# Which side chains suit the PepSY domain groove? A walk through one binder design run

The target is a PepSY domain-containing protein from Microbulbifer, possibly only one domain of it. PepSY domains are small folds, known among other places from the propeptides of some secreted peptidases. The binder is an 85-residue helical minibinder. Nobody has measured anything here: the structures are computed models, and every change in binding is a prediction too.

Target sequence: MKPINKLILATIAATAIHPAIADEKPPPGAMALSTVLTKLEQQGFTPIVEVDLDKGRWKVEAYKGDQKHELEVDPNSAEILSDKPDS

Starting binder sequence: MSKRERREREALKRFIRQLKRFIRAIERGEPDLSGYAKVAVNTAPAILDERQRKMFEKALKVVKGDRKEALKILKKLYREAKASV

The two are predicted to dock like this:
């Protein structure tokens, strides 16, 4: 198995399918997405313009004031695990 | 491409992603669709013409009572949006 074959496969997967968006659902017992978003909005993150479930975490893009933030949020608790300003 | 056209294209791509996520949530039978709908709505008004906006509103109104009709409308909207990119 050669590194070139990995690159070709990854390229095809990236262009044809976006698996993290298509089929991933929240873990059992997770808080409803609407509740998570409400809690983020209460902390000043609005409007929320992207949600994605990746490796069991909500990846959220939302504005706080004029600054867009990329958040990682625990689906069970709505805890913000990571908060990075978009620069 | 102009800065305005680039922003419009990126907004359309964002809507397409969030619309697909909403469609998938309906197909999976998730009990709470309102969060998915909210994000799709947040991305929608800047990029839809009046007919497409009315299609989206109709789908939102019927999604709890007629999942099949909502999916039909949303998938048509999704295809139209993708064709515009």

The site combines a target helix (L33, S34, L37, E41), strands (V49 to L53, plus W58, E61 and K68) and loops (I21 to P26, A32, P47, I48). It has greasy patches, but also plenty of acid: D23, E24, E41, E50, D52 and E61. The starting binder meets it with helix 1, which carries R14, R17, Q18, R21 and R28, and with helix 2, which carries Y36, K38, V39, N42 and T43. D32 sits in the loop between them. Each design below changes the running best, which at first is the starting binder.

## 1. R14E, K38H and T43A

Provided R14E, K38H and T43A are present together, the binder's hold on the target is predicted to loosen by a large margin, so the running best stayed as it was. In the running best, the binder's R14 lay against the target's V49, with the target's K68 uncomfortably near. K38 formed a salt bridge with the target's E41, and T43 also touched V49. The model of the variant was too uncertain to read contacts from. One plausible reason is that R14E puts a negative charge into an acidic neighbourhood, but the three substitutions can't be separated.

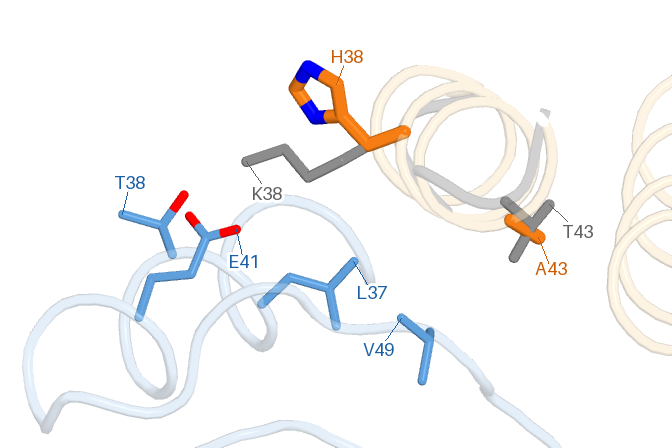
Close-up of K38H and T43A, with the variant laid onto the earlier design's pose; old side chains are gray, new ones orange, and the target's L37, T38, E41 and V49 blue. Only one of the repeated predictions is pictured each time, with dashes for its possible hydrogen bonds; some don't hold up in repeat predictions, and the text doesn't count them.

## 2. R28K, S34D and G65T

Of the two, the running best and the variant with R28K, S34D and G65T, the better predicted binder was the running best, by a plain margin. The binder's R28, near the end of helix 1, had rested on the target's K25. K28 made only light contact with E24 and K25. D34 stayed at the edge of the target's S34, much as the binder's serine had, and position 65 on helix 3 had no lasting contact either way. R21 also lost its packing on V51. Lysine's slimmer end may simply cover less surface than arginine's, though the other two changes can't be cleared.

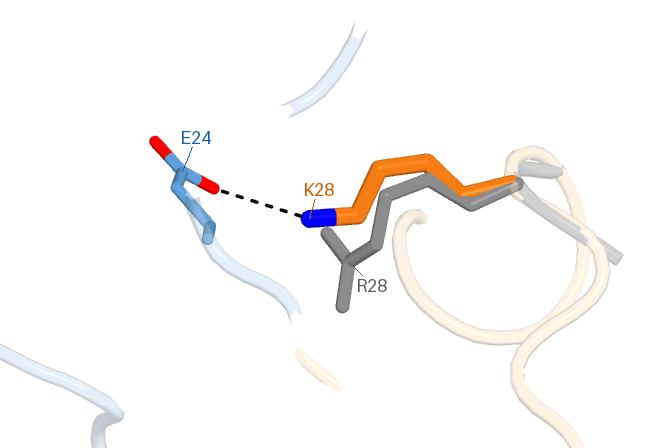
Close-up of R28K, with the old binder laid onto the new pose and the target's E24 drawn.

## 3. N42E

The substitution being evaluated was N42E, alone, and the resulting binder was predicted to be a much looser binder of the target than the running best. N42, on helix 2, had hydrogen-bonded through its side chain to the backbone of the target's I48. E42 lost that bond and ended up close to the target's E41. The whole pose shifted: R21 lost packing on V51, V39 lost V49 and E50, and a few new contacts formed elsewhere without making up for it. Repulsion between two negative side chains is the likely reason.

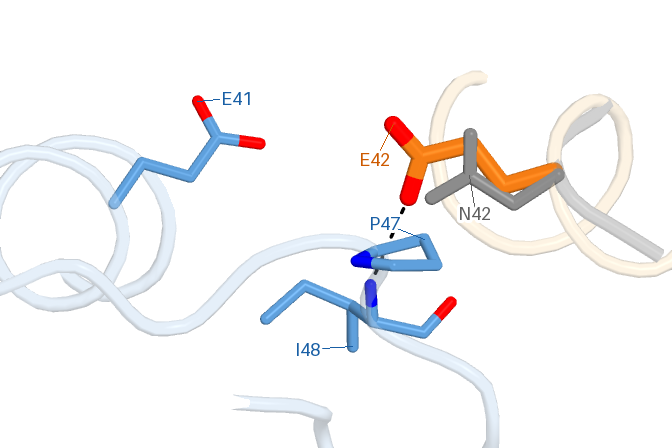
Close-up of N42E, with the old binder laid onto the new pose and the target's E41, P47 and I48 drawn.

## 4. R28W

Provided R28W is present, the binder's hold on the target is predicted to tighten, by a plain margin. This variant became the running best, so W28 was carried forward. Where the binder's R28 had touched only K25, W28 packed across E24, K25 and P26 of the target's loop. A likely reason is that the broad aromatic ring covers more of the loop, without setting a positive charge beside K25. As the only change made, it earns the credit.

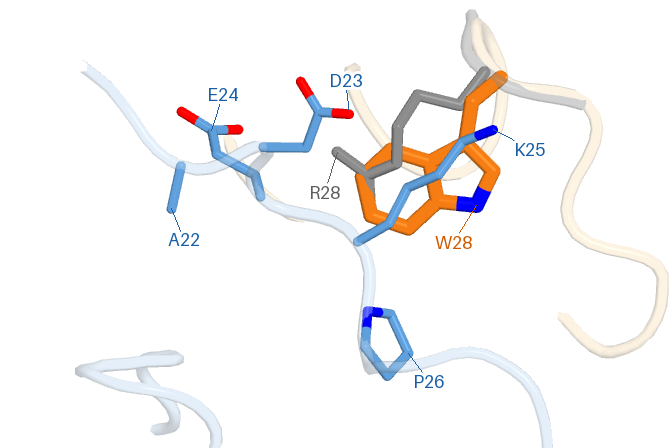
Close-up of R28W, with the target's A22, D23, E24, K25 and P26 drawn.

## 5. R21K, W28Q and V39F

Of the two, the running best and the variant with R21K, W28Q and V39F, the better predicted binder was the running best, and by a lot. Before the change, the binder's R21 formed a salt bridge with D52, hydrogen-bonded to the backbone of V51 and packed on both. W28 covered the loop, and V39 on helix 2 packed on V49, E50 and V51. The new complex was not modelled clearly enough to say what replaced these contacts. W28Q gives up a large aromatic surface, which may have contributed, but the blame can't be divided.

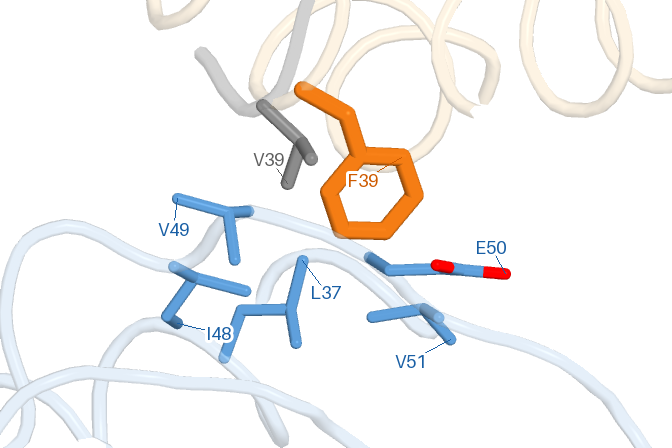
Close-up of V39F, with the target's L37, I48, V49, E50 and V51 drawn.

## 6. K82M

The substitution being evaluated was K82M, and the resulting binder was predicted to be about as tight a binder of the target as the running best, which was kept. Position 82 is on helix 4, and neither the lysine nor the methionine had a lasting contact with the target. That fits the flat result: a side chain away from the interface has little direct say in binding.

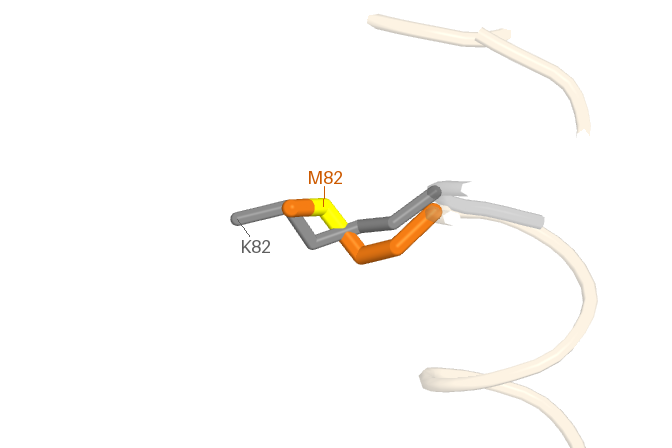
Close-up of K82M, where no target residue is close enough to be drawn.

## 7. D32N

Provided D32N is present, the binder's hold on the target is predicted to stay about the same, and the running best was kept. D32 sits in the loop between helices 1 and 2, where it packed on the target's A32 and hydrogen-bonded to its S34. N32 did both as well. Asparagine is close to aspartate in size and still polar, so the negative charge probably matters little here.

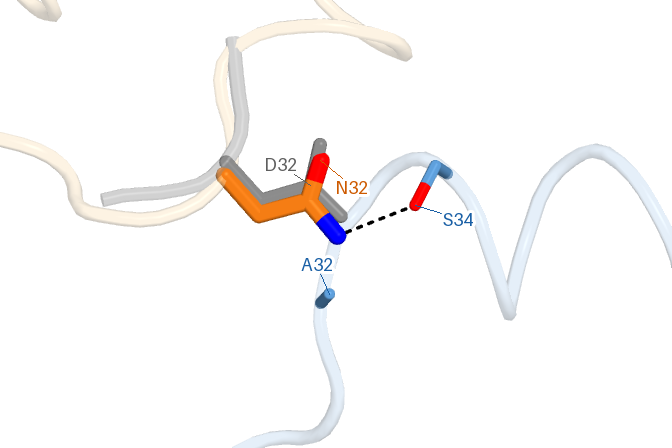
Close-up of D32N, with the target's A32 and S34 drawn.

## 8. K20R

Of the two, the running best and the K20R variant, neither was predicted to be clearly the better binder, and the running best was kept. The binder's K20, on helix 1, had no lasting contact. R20 packed on the target's D23 and formed a salt bridge with it, while W28 also reached D23 and the binder's E30 packed on P26. On paper that looks like a gain, and the contacts don't explain why the prediction stayed flat.

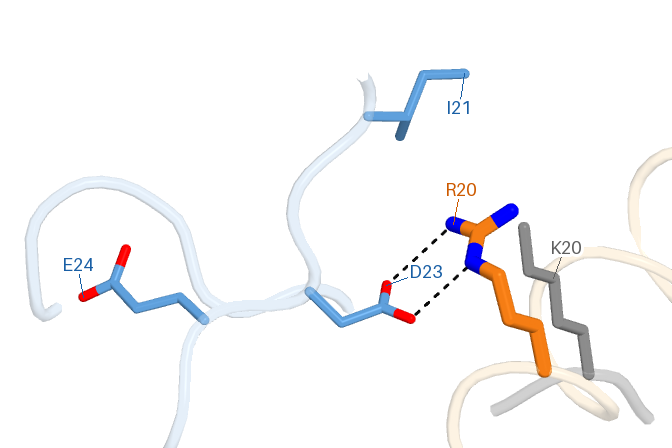
Close-up of K20R, with the target's I21, D23 and E24 drawn.

## 9. R17Q, Q18G and N42D

The substitutions being evaluated were R17Q, Q18G and N42D, and the resulting binder was predicted to be far looser on the target than the running best. The binder's R17 had a salt bridge with E50, which Q17 only grazed. Q18 had bonded to E50 and to the backbone of V51, and G18 did neither. D42 lost N42's bond to the backbone of I48. Packing by V39 on V51 and by T43 on V49 went as well. Uncharged glutamine cannot form R17's salt bridge, which may be part of the cost, but three polar anchors changed at once.

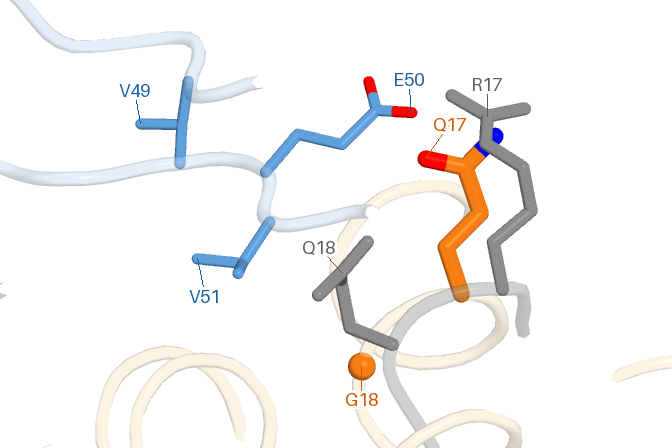
Close-up of R17Q and Q18G, with the target's V49, E50 and V51 drawn.

## 10. R17W, Y36W and K38R

Provided R17W, Y36W and K38R are present together, the binder's hold on the target is predicted to loosen, by a plain margin. The running best stood. On helix 2, W36 still packed on the target's L33 and W58 as Y36 had, and R38 kept the salt bridge with E41 while adding contact with L37. On helix 1, W17 packed on E50 and D52 but gave up the salt bridge, and R14 and Q18 lost contacts nearby. The missing positive charge at position 17 is the likelier problem, though no variant isolates it.

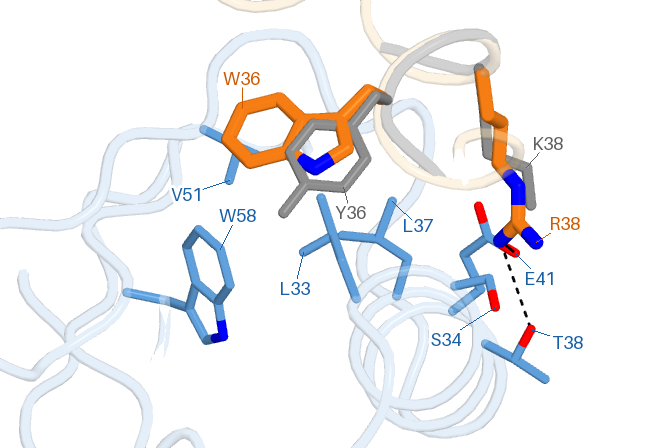
Close-up of Y36W and K38R, with the target's L33, S34, L37, T38, E41, V51 and W58 drawn.

## 11. R21S

Of the two, the running best and the R21S variant, the better predicted binder was the running best, by a large margin. R21 had made a salt bridge with D52 and a hydrogen bond to the backbone of V51, and had packed on both. S21 merely brushed V51. Contacts from R14 to V49 and E50, and from Q18 to E50, disappeared too. Serine is short and uncharged, so it probably can't replace arginine's reach or its pairing with D52. Nothing else was changed, which makes this clear evidence, within the predictions, for arginine at 21.

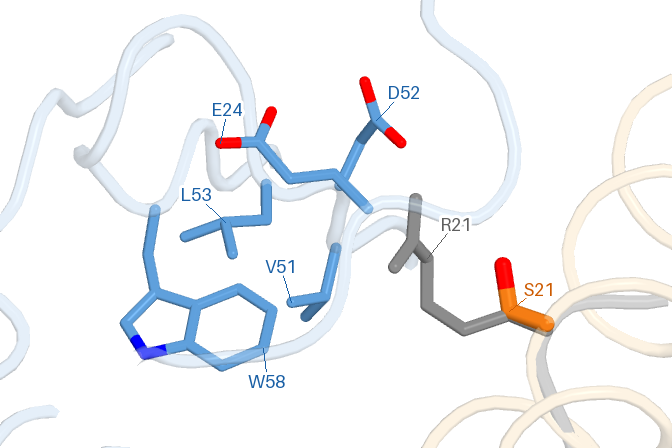
Close-up of R21S, with the target's E24, V51, D52, L53 and W58 drawn.

## 12. R24L, W28F and N42R

The substitutions being evaluated were R24L, W28F and N42R, and the resulting binder was predicted to be a much looser binder of the target than the running best. It also sat in a different pose. L24 packed on V51, where the binder's R24 had only grazed E24, and F28 packed on A22, L33, V51 and W58 instead of the E24 to P26 loop. R42 had no lasting contact, so the bond to the backbone of I48 was gone. The new greasy contacts apparently didn't repay what was lost, but with the pose changed, no single substitution can be blamed.

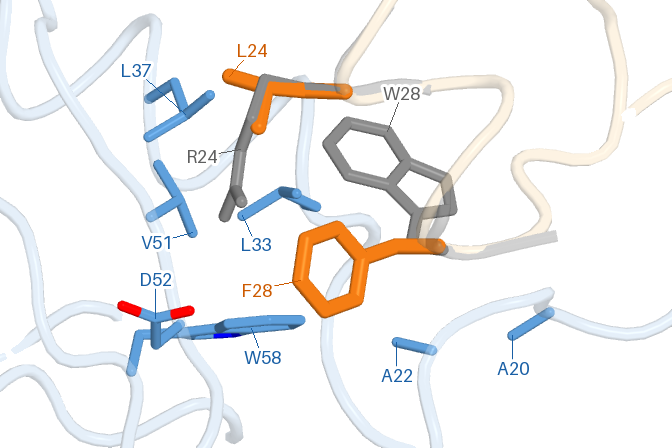
Close-up of R24L and W28F, with the old binder laid onto the new pose and the target's A20, A22, L33, L37, V51, D52 and W58 drawn.

## 13. R14N, R21F and W28Y

Provided R14N, R21F and W28Y are present together, the binder's hold on the target is predicted to loosen, by a plain margin. In the running best, R14 formed salt bridges with E50 and E61; N14 had only a hydrogen bond to the backbone of V49. F21 packed widely, on V51, D52, L53 and W58, but could not pair with D52. Y28 kept K25 and lost E24 and P26. Two positive charges facing acidic residues were removed, which is a reasonable explanation for the loss, if not a proven one.

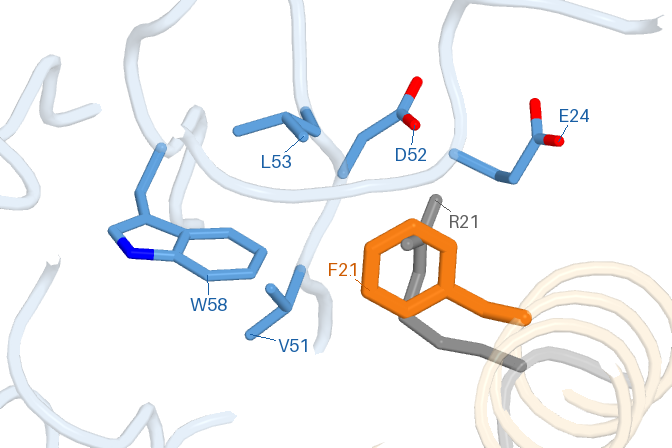
Close-up of R21F, with the target's E24, V51, D52, L53 and W58 drawn.

## 14. R17Y, R21M and R24P

Of the two, the running best and the variant with R17Y, R21M and R24P, the better predicted binder was the running best, by a wide margin. Y17 packed on E50 and D52 and hydrogen-bonded to D52, but R17's salt bridge with E50 was lost. M21 kept only packing on D52, and P24 had no lasting contact. Q18 and V39 each lost a contact as well. The loss of positive charge opposite E50 and D52 probably hurt, though the three effects remain tangled.

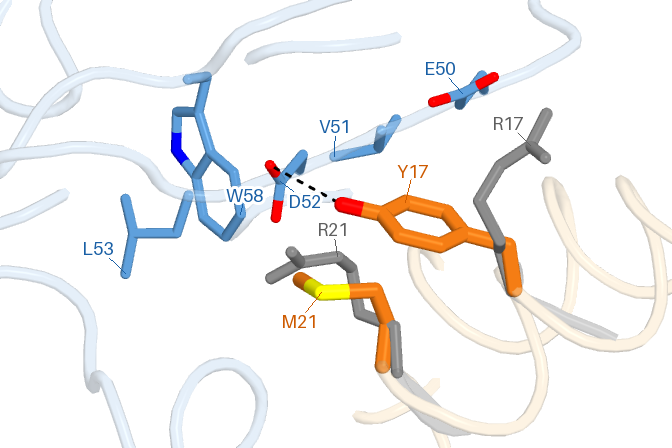
Close-up of R17Y and R21M, with the old binder laid onto the new pose and the target's E50, V51, D52, L53 and W58 drawn.

## 15. R17E, S34Q and Y36L

The substitutions being evaluated were R17E, S34Q and Y36L, and the resulting binder was predicted to be far looser on the target than the running best. The starting contacts at stake were R17's salt bridge with E50 and Y36's packing on L33 and W58; the binder's S34 only skimmed the target's S34. No trustworthy contacts could be read from the new model. R17E would set one negative charge against another at E50, a likely contributor, but not an isolated one.

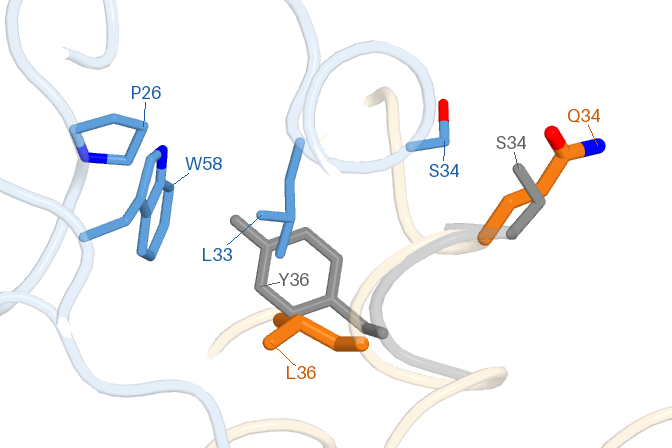
Close-up of S34Q and Y36L, with the target's P26, L33, S34 and W58 drawn.

## 16. R21N, R24F and Y36V

Provided R21N, R24F and Y36V are present together, the binder's hold on the target is predicted to loosen greatly. N21 barely reached V51, and the salt bridge with D52 was gone. F24 found I21, while V36 kept L33 but lost W58. The pose shifted, and the binder's backbone at positions 32, 35 and 36 hydrogen-bonded to the target's S34, as D32's side chain let go of it. Asparagine's lack of charge at 21 is a likely part of the loss, and the rest can't be apportioned.

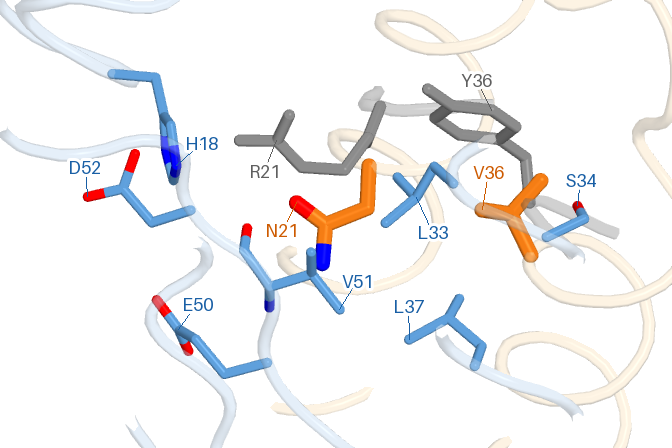
Close-up of R21N and Y36V, with the target's H18, L33, S34, L37, E50, V51 and D52 drawn.

## 17. R24Q, T43S and K82M

Of the two, the running best and the variant with R24Q, T43S and K82M, the better predicted binder was the variant, by a plain margin. All three substitutions were carried forward alongside W28. Q24 hydrogen-bonded to the side chain and backbone of the target's D23 and packed on it, where R24 had only grazed E24. S43 touched V49 more lightly than T43 had, and M82 again had no lasting contact. K20 gained a bond to the backbone of I21 and R21 packed on D23, while R14 and Q18 each lost a polar contact with E50. Glutamine's polar side chain suits D23, so R24Q is the likeliest source of the gain. K82M was neutral alone, but R24Q and T43S were never tested apart.

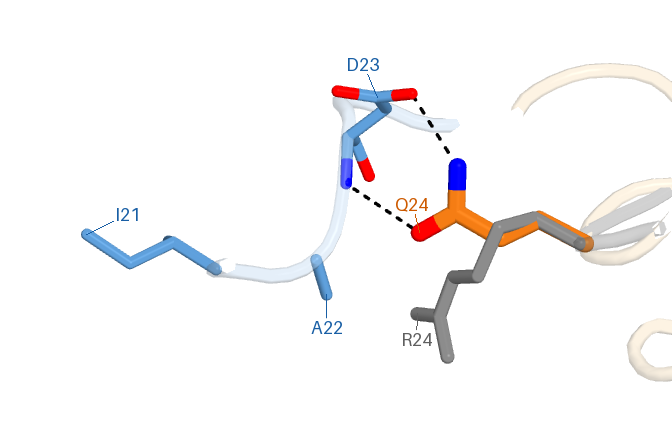
Close-up of R24Q, with the old binder laid onto the new pose and the target's I21, A22 and D23 drawn.

## The overall best

The last variant is the overall best, and it is predicted to bind far better than the starting binder. It differs from the start by R24Q, R28W, T43S and K82M.

Final binder sequence: MSKRERREREALKRFIRQLKRFIQAIEWGEPDLSGYAKVAVNSAPAILDERQRKMFEKALKVVKGDRKEALKILKKLYREAMASV

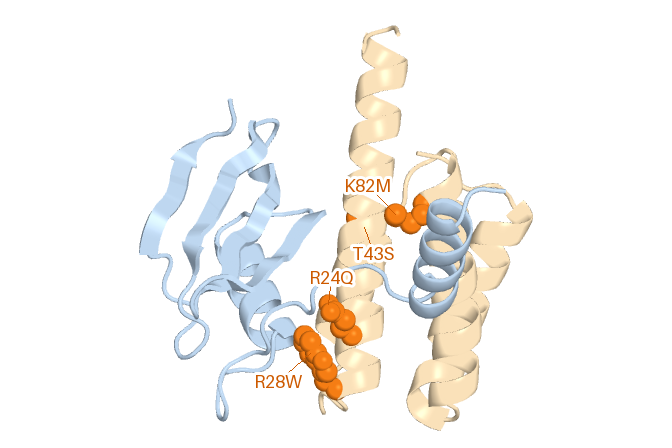
The whole final complex, with the target pale blue, the binder pale orange, and the side chains that differ from the start shown as orange spheres.

## What this target wants from a binder

The predictions favor a positively charged helix 1 against the acidic strand. Position 21 is the firmest case: arginine pairs with D52 and reaches the backbone of V51, serine alone cost a great deal, and the lysine, phenylalanine, methionine and asparagine variants all lost in company. Arginine at 17, facing E50, is favored too, since glutamine, tryptophan, tyrosine and glutamate all appeared in losing designs, though never alone. The same caution applies to keeping R14 and Q18.

At the target's E24 to P26 loop, they favor a broad aromatic at position 28. Tryptophan beat arginine on its own, and designs replacing it with glutamine, phenylalanine or tyrosine all fell back, always with other changes present. Next to D23, a polar glutamine at 24 looks promising, while leucine, proline and phenylalanine there appeared only in losing combinations.

On helix 2, asparagine at 42 is worth keeping for its bond to the backbone of I48. Glutamate alone was costly there, and aspartate and arginine did no better in combination. Y36 against L33 and W58, K38 against E41, and V39 along the strand also look worth keeping, on less isolated evidence. Position 32 tolerates aspartate or asparagine, position 20 lysine or arginine, and position 82 seems free. Above all, the predictions advise against putting negative charge near E41 or E50, and against trading the helix 1 arginines for greasy contact alone.